User: The target is a DRTGG domain-containing protein from Eubacteriales: MTNLELEGLGFVPAGPVPEHEVTGGFCCDLLSWAMSRCTEGKVWFTVMGNINTVAVASLADAAAVVLCQEATWMPDALERAAQQGVALFTTDLPAYEAALVLARRLGQL

The starting design is an 80-residue minibinder: QSEEEQDAAAIVVVVREHLNHLRTPEAKLYPAKENREVLETLQKFAKRYENYFTPEQRAAVKEMLRESEKIVEAMEAAEQ

Predicted structure:
């Protein structure tokens, strides 16, 4: 599957969605751990909606970032994501429930 | 500021965050290999972007990574 299908799972795009393959997910609220783990093919579930989240996702080549729990992306984060080609989404779900939605779609349950 | 210089600035932030985490008692609750893997990732990115740091950023990253290495080495030694 690709990150273009994430909207069909109920994750709301927060800007342009550059295409990436999706193979799994990772939940964390630490930039350093995400840089190591939220790499190619990973959807990063987090509550950190700032510009540094976007920079880490770009550096690690994450497939997408899903901002959970009705949090909103900072305006400068949205701008950086468009600049660096990072696919951003929002959801009202907590990170665990959002990750389960993706895991079910990937047949990982 | 170029995209590479913006990326270099983000790397400084991430290196600092990890060192701050390593300095907490909670970091010792994880297998040392978890922190070793993160540190190796940060070292790789710092090397890749070494020419995009300001002199101030380069000095800070070098010192922070040196201290992080010392802490992770101590964690690994404690598990042996």
């Amino acid at each position: 599957m690709t990150n273009l299908e994430l909207e069909g799972l109920g994750f709301v795009p927060a800007g342009p969605v550059p295409e990436h393959e999706v193979t799994g997910g990772f939940c964390c609220d630490l930039l350093s751990w995400a840089m190591s783990r939220c790499t190619e093919g990973k959807v990063w579930f987090t509550v950190m909606g700032n510009i540094n989240t976007v920079a880490v996702a770009s550096l690690a080549d994450a497939a997408a970032v899903v901002l959970c729990q009705e949090a909103t992306w900072m305006p400068d984060a949205l701008e950086r994501a468009a600049q660096q080609g990072v696919a951003l989404f929002t959801t009202d779900l907590p990170a665990y429930e959002a990750a389960l939605v993706l895991a079910r779609r990937l047949g990982q349950l | 500021q170029s995209e590479e210089e913006q990326d270099a600035a983000a790397i400084v932030v991430v290196v600092r965050e990890h060192l701050n985490h390593l300095r907490t008692p909670e970091a010792k609750l994880y297998p040392a290999k978890e922190n070793r893997e993160v540190l190796e990732t940060l070292q790789k990115f710092a090397k890749r972007y070494e020419n995009y740091f300001t002199p101030e950023q380069r000095a800070a990253v070098k010192e922070m990574l040196r201290e992080s290495e010392k802490i992770v080495e101590a964690m690994e030694a404690a598990e042996q």

Where do they meet?

Model: The binder's first and third helices lie against a mostly helical site. On helix 1, Q6 and D7 reach target R80 and Q84, while V14, E17 and H18 sit around target L30, L31 and S32. On helix 3, E34 and E37 pair with target R37, and V38, T41, F45 and Y49 run along target W33, M35 and L59. All structures and binding changes here come from computational prediction, with nothing measured in a lab.

User: What does T41A+L42F do to the binder?

Model: It is predicted to bind much more weakly. Alanine keeps T41's contact with target S36 but loses M35, while F42 presses against S32 and M35, where leucine only grazed M35. The lost packing or the added bulk could be responsible.

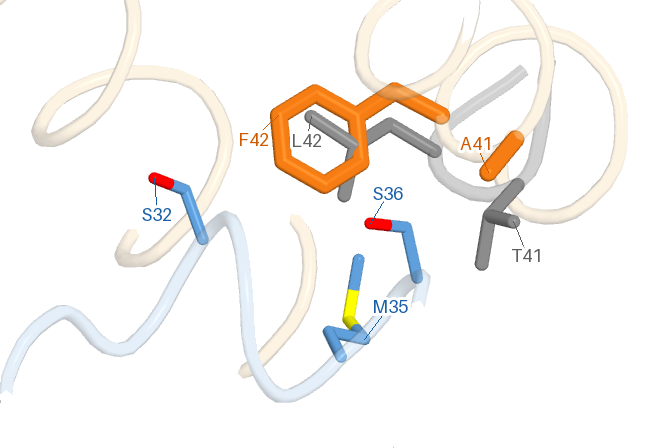
T41A+L42F beside target S32, M35 and S36, with old side chains gray, new ones orange and target residues blue. These views use one predicted model apiece and draw its polar contacts as dashes; a bond that most other predictions lack is treated as absent in the text.

User: And E17Q+Y30W?

Model: Predicted binding is weaker. E17 packs against target L30 and L31 and hydrogen-bonds to the S32 side chain and the backbone of L31 and S32. Glutamine keeps only the L31 interactions. Loop residue 30 contacts target W33 either way, so I suspect position 17.

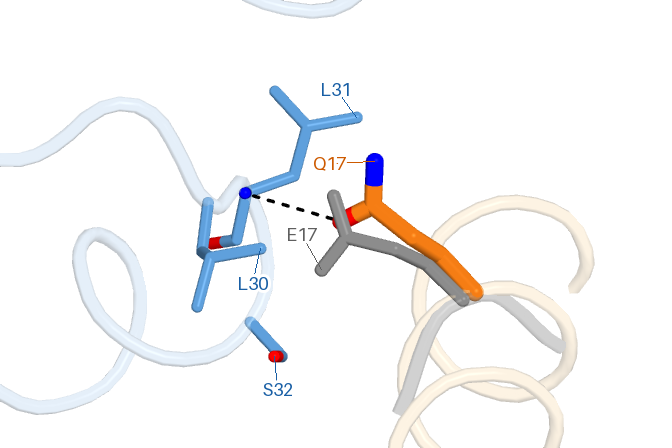
E17Q with target L30, L31 and S32.

User: How does E3L+Y30R+E37N+L42D fare?

Model: This variant is predicted to bind far more weakly. L3 gains packing on target Q83 and Q84, and R30 still meets W33, but neutral N37 loses the salt bridge to target R37 and binder E34 slips off W33. D42 also puts a charge near the nonpolar target M35, another possible cost.

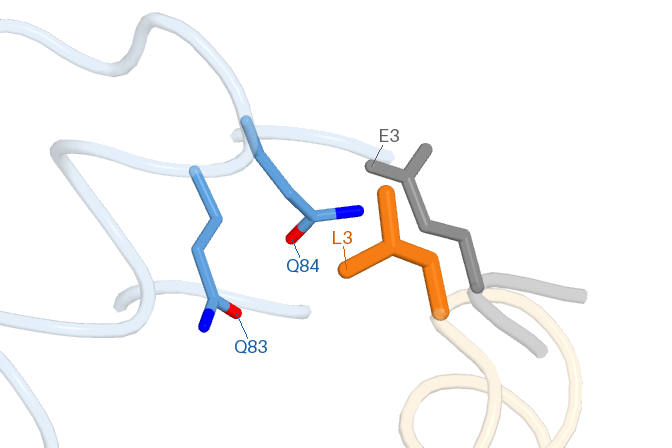
E3L with target Q83 and Q84.

User: What about E3A+E17M+E34K+F45P?

Model: Binding is expected to be much weaker, and the binder has no reliable placement. Methionine cannot reproduce E17's hydrogen bonds, lysine could repel target R37, and proline may disrupt helix 3. Any of these might suffice.

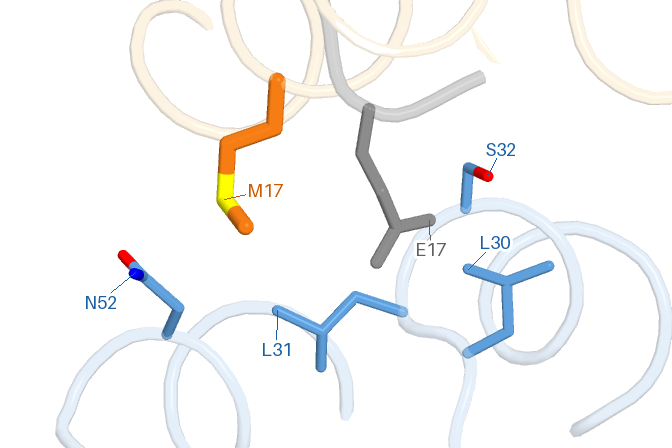
E17M with target L30, L31, S32 and N52.

User: What happens with H18G?

Model: Predicted binding is about the same, so the parent sequence stays. Glycine gives up most of histidine's contact with target S32, while binder H21 picks up target L30 and E34 adds a backbone hydrogen bond with R37. The histidine appears dispensable.

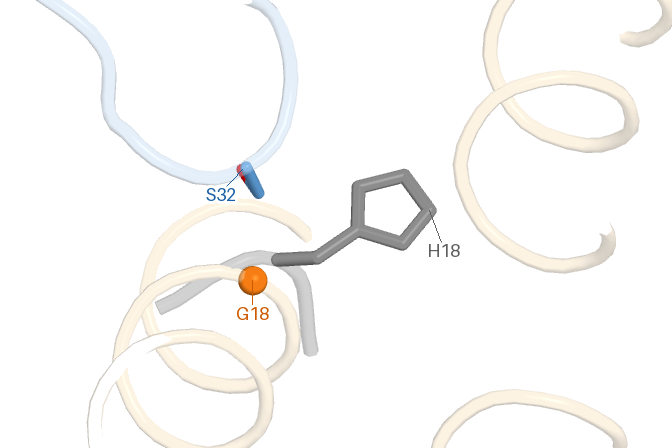
H18G with target S32.

User: And D7V+A10L?

Model: The pair is predicted to bind more weakly. L10 reaches target A55 and V56, and V7 still contacts L59. However, D7's hydrogen bond to target Q84 goes, and binder Q6 lets go of R80. The new nonpolar packing may not repay those polar losses.

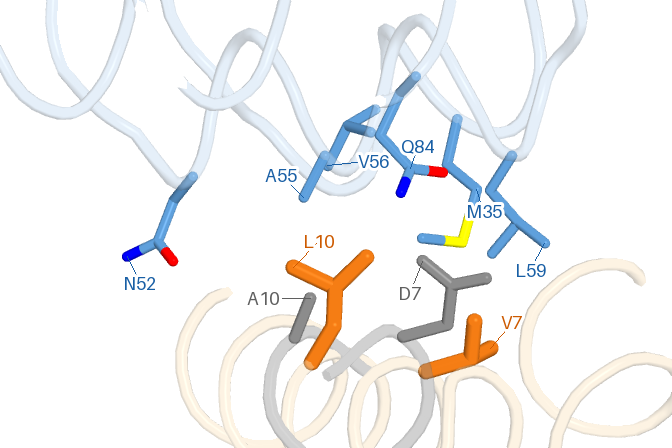
A10L and D7V with target M35, N52, A55, V56, L59 and Q84.

User: What does E17W do?

Model: It is predicted to bind much more weakly, with no dependable bound arrangement. A bulky indole probably cannot stand in for a carboxylate that accepts hydrogen bonds from target L31 and S32.

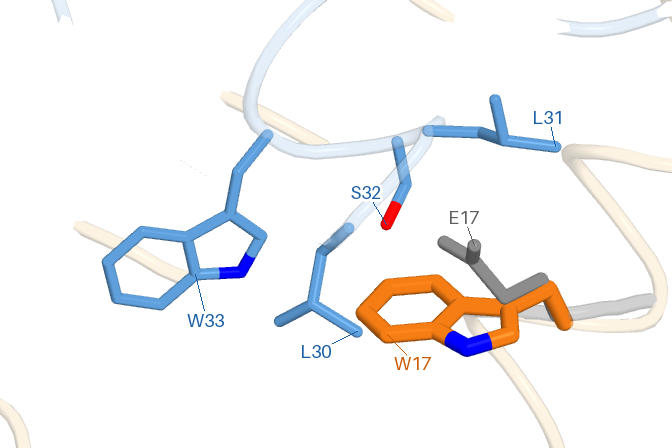
E17W, overlaid on the parent's pose, with target L30, L31, S32 and W33.

User: And E17S?

Model: Serine is predicted to weaken binding. It holds no consistent contact with the target, probably because it is too short. Removing glutamate is thus costly even without adding bulk.

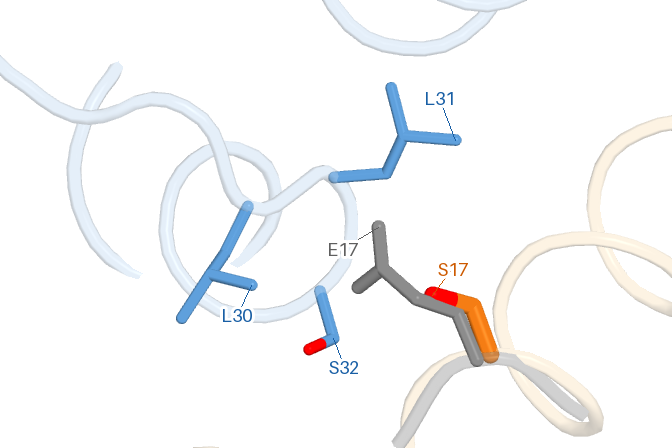
E17S with target L30, L31 and S32.

User: How about H18Y+E34Q+V38T+F45K?

Model: Far weaker binding is predicted. Y18 still meets target S32, and T38 trades W33 packing for a hydrogen bond to S36. Q34 has a backbone hydrogen bond with target R37 but no salt bridge, and K45 scarcely reaches M35 and L59, which phenylalanine covered. Losing the charge pair and the aromatic packing plausibly outweighs the gains.

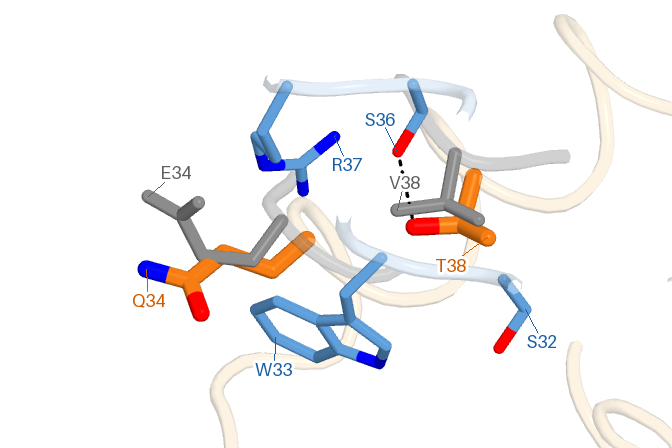
V38T and E34Q with target S32, W33, S36 and R37.

User: What about V13L?

Model: It is predicted to bind more weakly. Valine only brushes target L31 and N52, whereas leucine packs against N52. The contacts do not explain the decline.

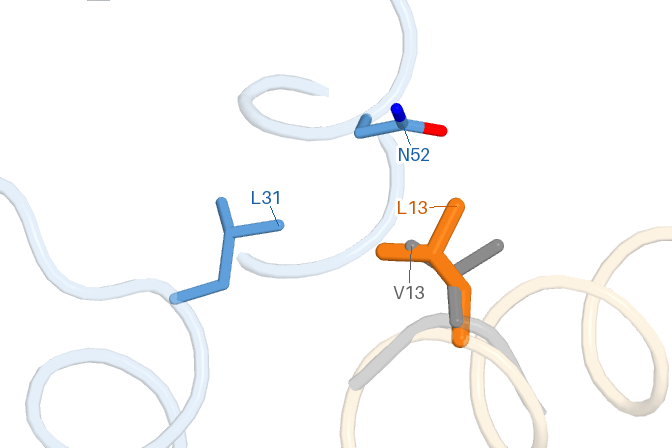
V13L with target L31 and N52.

User: And E17R+Y30R+E34M+L42R?

Model: Predicted binding is much weaker, and where the binder sits becomes uncertain. The variant removes the glutamates that engage target S32 and R37 and adds arginines facing a site that already carries positive charge. Both changes are plausible causes.

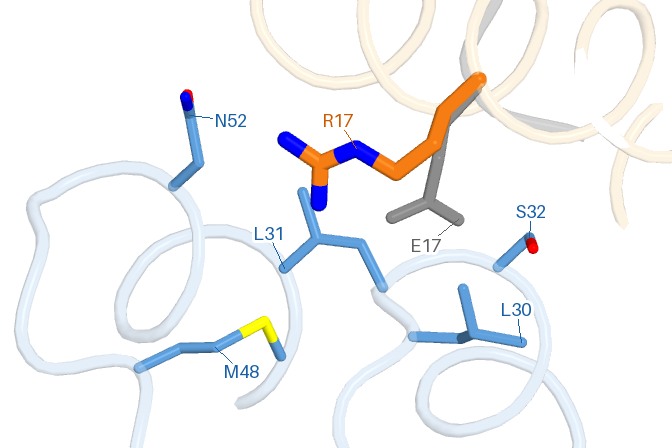
E17R, overlaid on the parent's pose, with target L30, L31, S32, M48 and N52.

User: What does E3I+V14T+H21F+E34D do?

Model: This variant is predicted to bind more tightly and becomes the parent sequence. I3 packs against target Q84 and F21 against W33, where the old residues hardly touched the target. T14 keeps valine's contacts with L31, S32 and M35, and D34 retains both W33 and the R37 salt bridge. Binder I11 also gains target L59, though Q6 loses its hydrogen bond to R80. Extra packing with the charge pair preserved may explain the gain, but no single mutation can take credit.

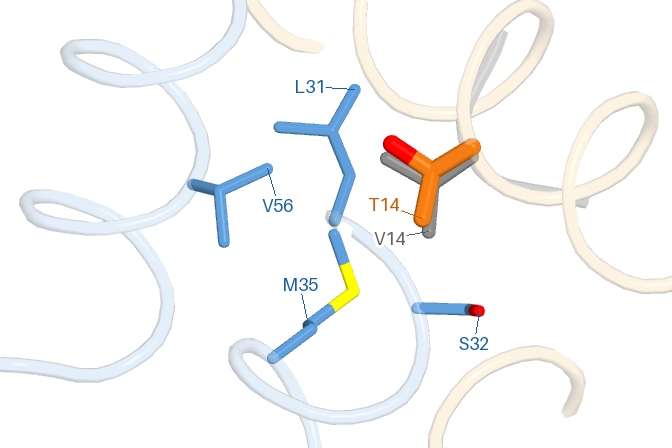
V14T with target L31, S32, M35 and V56.

User: How does I3V+E17D+D34Y+Y49T compare?

Model: It is predicted to bind far more weakly than the new parent. V3 still contacts target Q84, but D17 only grazes L31, suggesting that charge without glutamate's reach is insufficient. Y34 also forfeits the salt bridge to target R37, and T49 loses tyrosine's hold on L59.

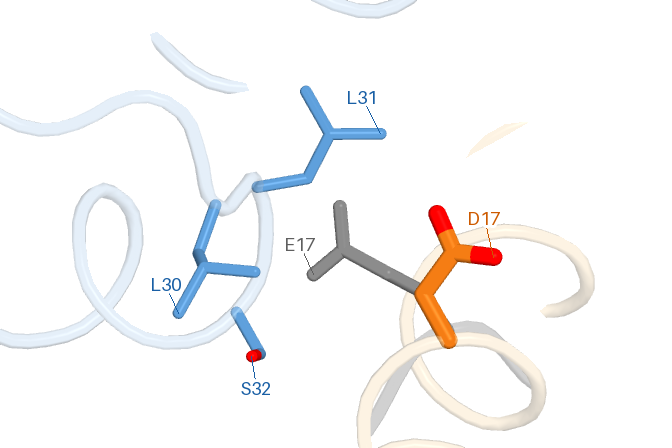
E17D with target L30, L31 and S32.

User: And H18G+E37D?

Model: Tighter binding is predicted, and both mutations carry forward. G18 and D37 hardly touch the target, and position 37 loses its salt bridge. Elsewhere, binder Q6 regains its hydrogen bond to target R80, A10 meets N52, and L42 meets S32. Smaller side chains may let the helices settle differently. H18G alone made little difference earlier, but in another parent, so the credit remains unresolved.

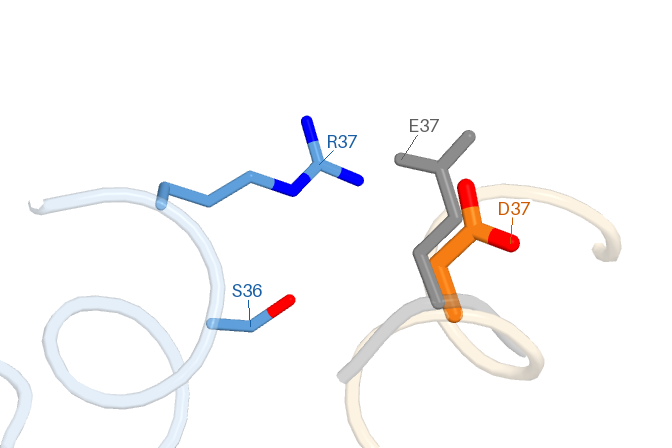
E37D with target S36 and R37.

User: What about E17S+F45L?

Model: The prediction is for much weaker binding. Serine loses glutamate's hydrogen bonds, and L45 keeps target M35 but misses L59. Binder A10 and I11 also lose their packing on target N52 and L59. E17S was already unfavorable alone, and the smaller residue at 45 may add to the cost.

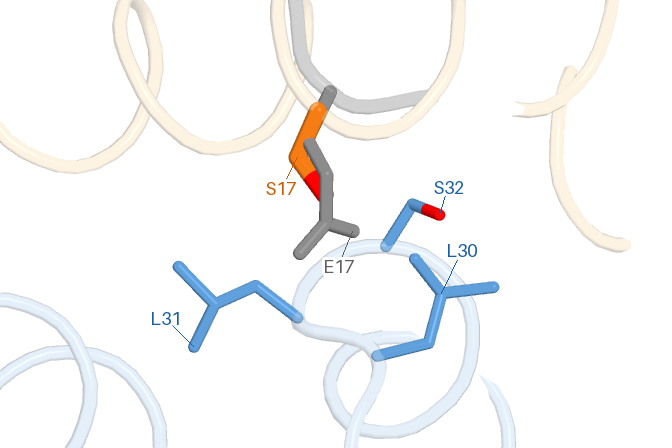
E17S with target L30, L31 and S32.

User: How does Y30I+D34P+L42V+Y49E do?

Model: It is expected to bind much more weakly, and no trustworthy complex emerges. P34 removes an acidic partner for target R37 and may distort helix 3, while E49 puts a charge where tyrosine covered target L59. The individual effects cannot be separated.

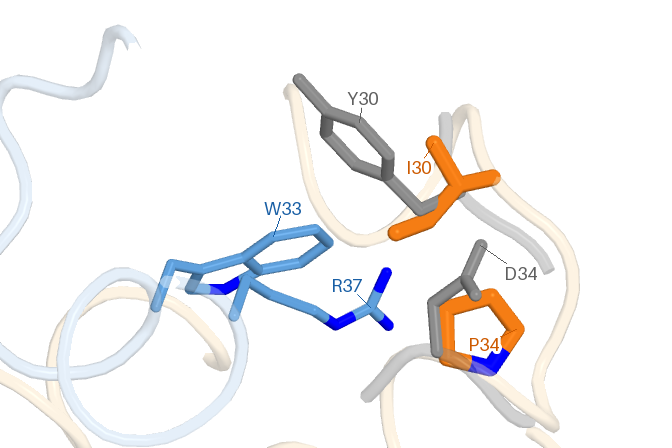
D34P and Y30I, overlaid on the parent's pose, with target W33 and R37.

User: And A10H+E17P?

Model: Predicted binding is far weaker, with the binder's position unresolved. Proline removes E17's hydrogen-bonding group and probably bends helix 1. Histidine may also crowd the spot where alanine rested against target N52.

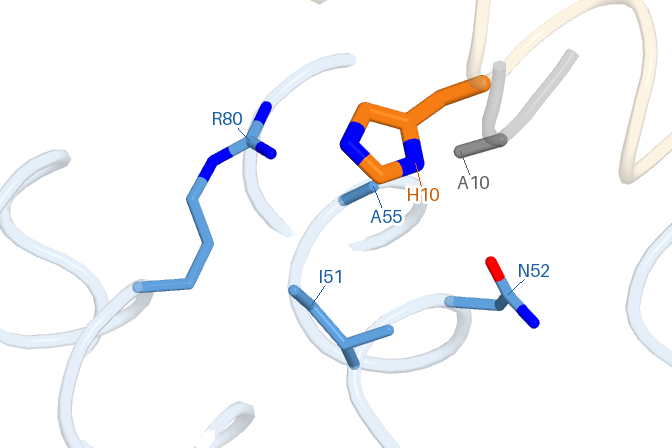
A10H with target I51, N52, A55 and R80.

User: What does Y30P do?

Model: It is predicted to bind more tightly and joins the parent sequence. Proline packs against target W33 as tyrosine did, and binder D37 now forms a salt bridge with target R37. Because position 30 is in a loop, proline may steady the approach to helix 3 without interrupting a helix.

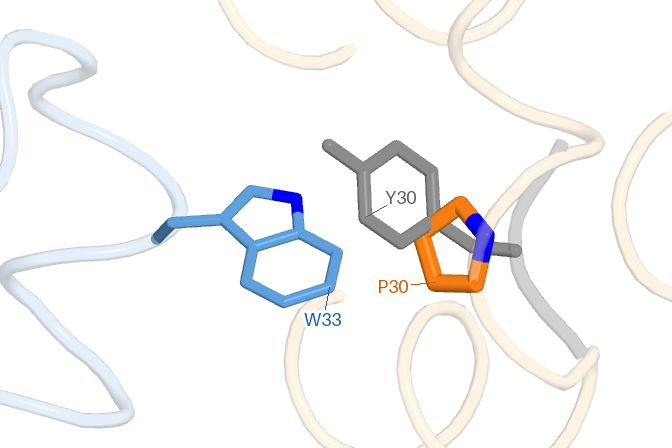
Y30P with target W33.

User: And L42R+F45Y?

Model: This pair is predicted to bind more weakly. R42 still contacts target S32, and Y45 keeps M35 and L59 while adding a hydrogen bond to the L59 backbone. But binder I11 loses target L59, and V38 loses S32. The more polar side chains may disturb neighboring packing, though either could be responsible.

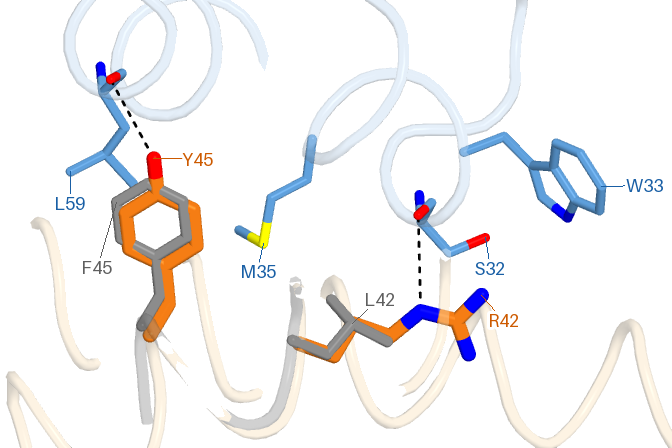
F45Y and L42R with target S32, W33, M35 and L59.

User: Which design is best overall?

Model: The parent carrying E3I+V14T+H18G+H21F+Y30P+E34D+E37D. It is predicted to bind much more tightly than the start, and its modelled interface is a confident one.

Its sequence is: QSIEEQDAAAIVVTVREGLNFLRTPEAKLPPAKDNRDVLETLQKFAKRYENYFTPEQRAAVKEMLRESEKIVEAMEAAEQ

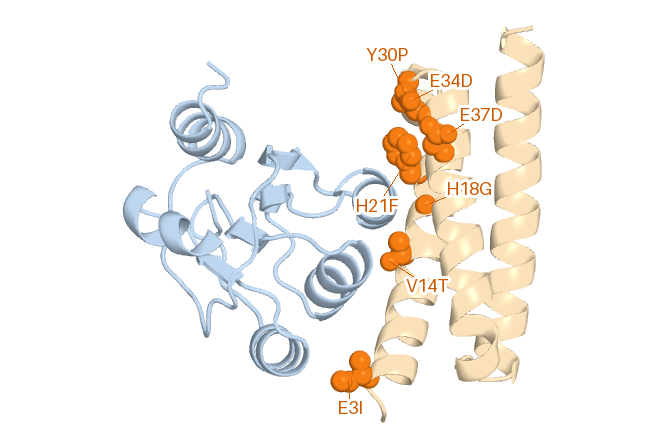
The whole final complex, with the target pale blue, the binder pale orange and side chains that differ from the start as orange spheres.

User: What does this target want from a binder?

Model: The predictions most clearly favor glutamate at binder position 17, with the reach and charge to hydrogen-bond to target L31 and S32. Every variant replacing it has weaker predicted binding. They also favor acidic residues at 34 and 37 facing target R37, with aspartate at both in the best design.

Around target W33, the favored arrangement is F21, V38 and a loop proline at 30. Target M35 and L59 suit largely nonpolar cover from binder I11, F45 and Y49, with T14 and T41 alongside M35 and L42 against S32. Near the start of helix 1, I3 packs on target Q84, while polar Q6 and acidic D7 engage R80. Much of this evidence comes from combined mutations, so individual preferences are less certain.

The predictions argue against prolines within the contacting helices, charged residues at 42, 45 or 49, and larger side chains at 10 or 13. They favor added packing that leaves the existing hydrogen bonds at 17 and the salt bridge at 34 intact.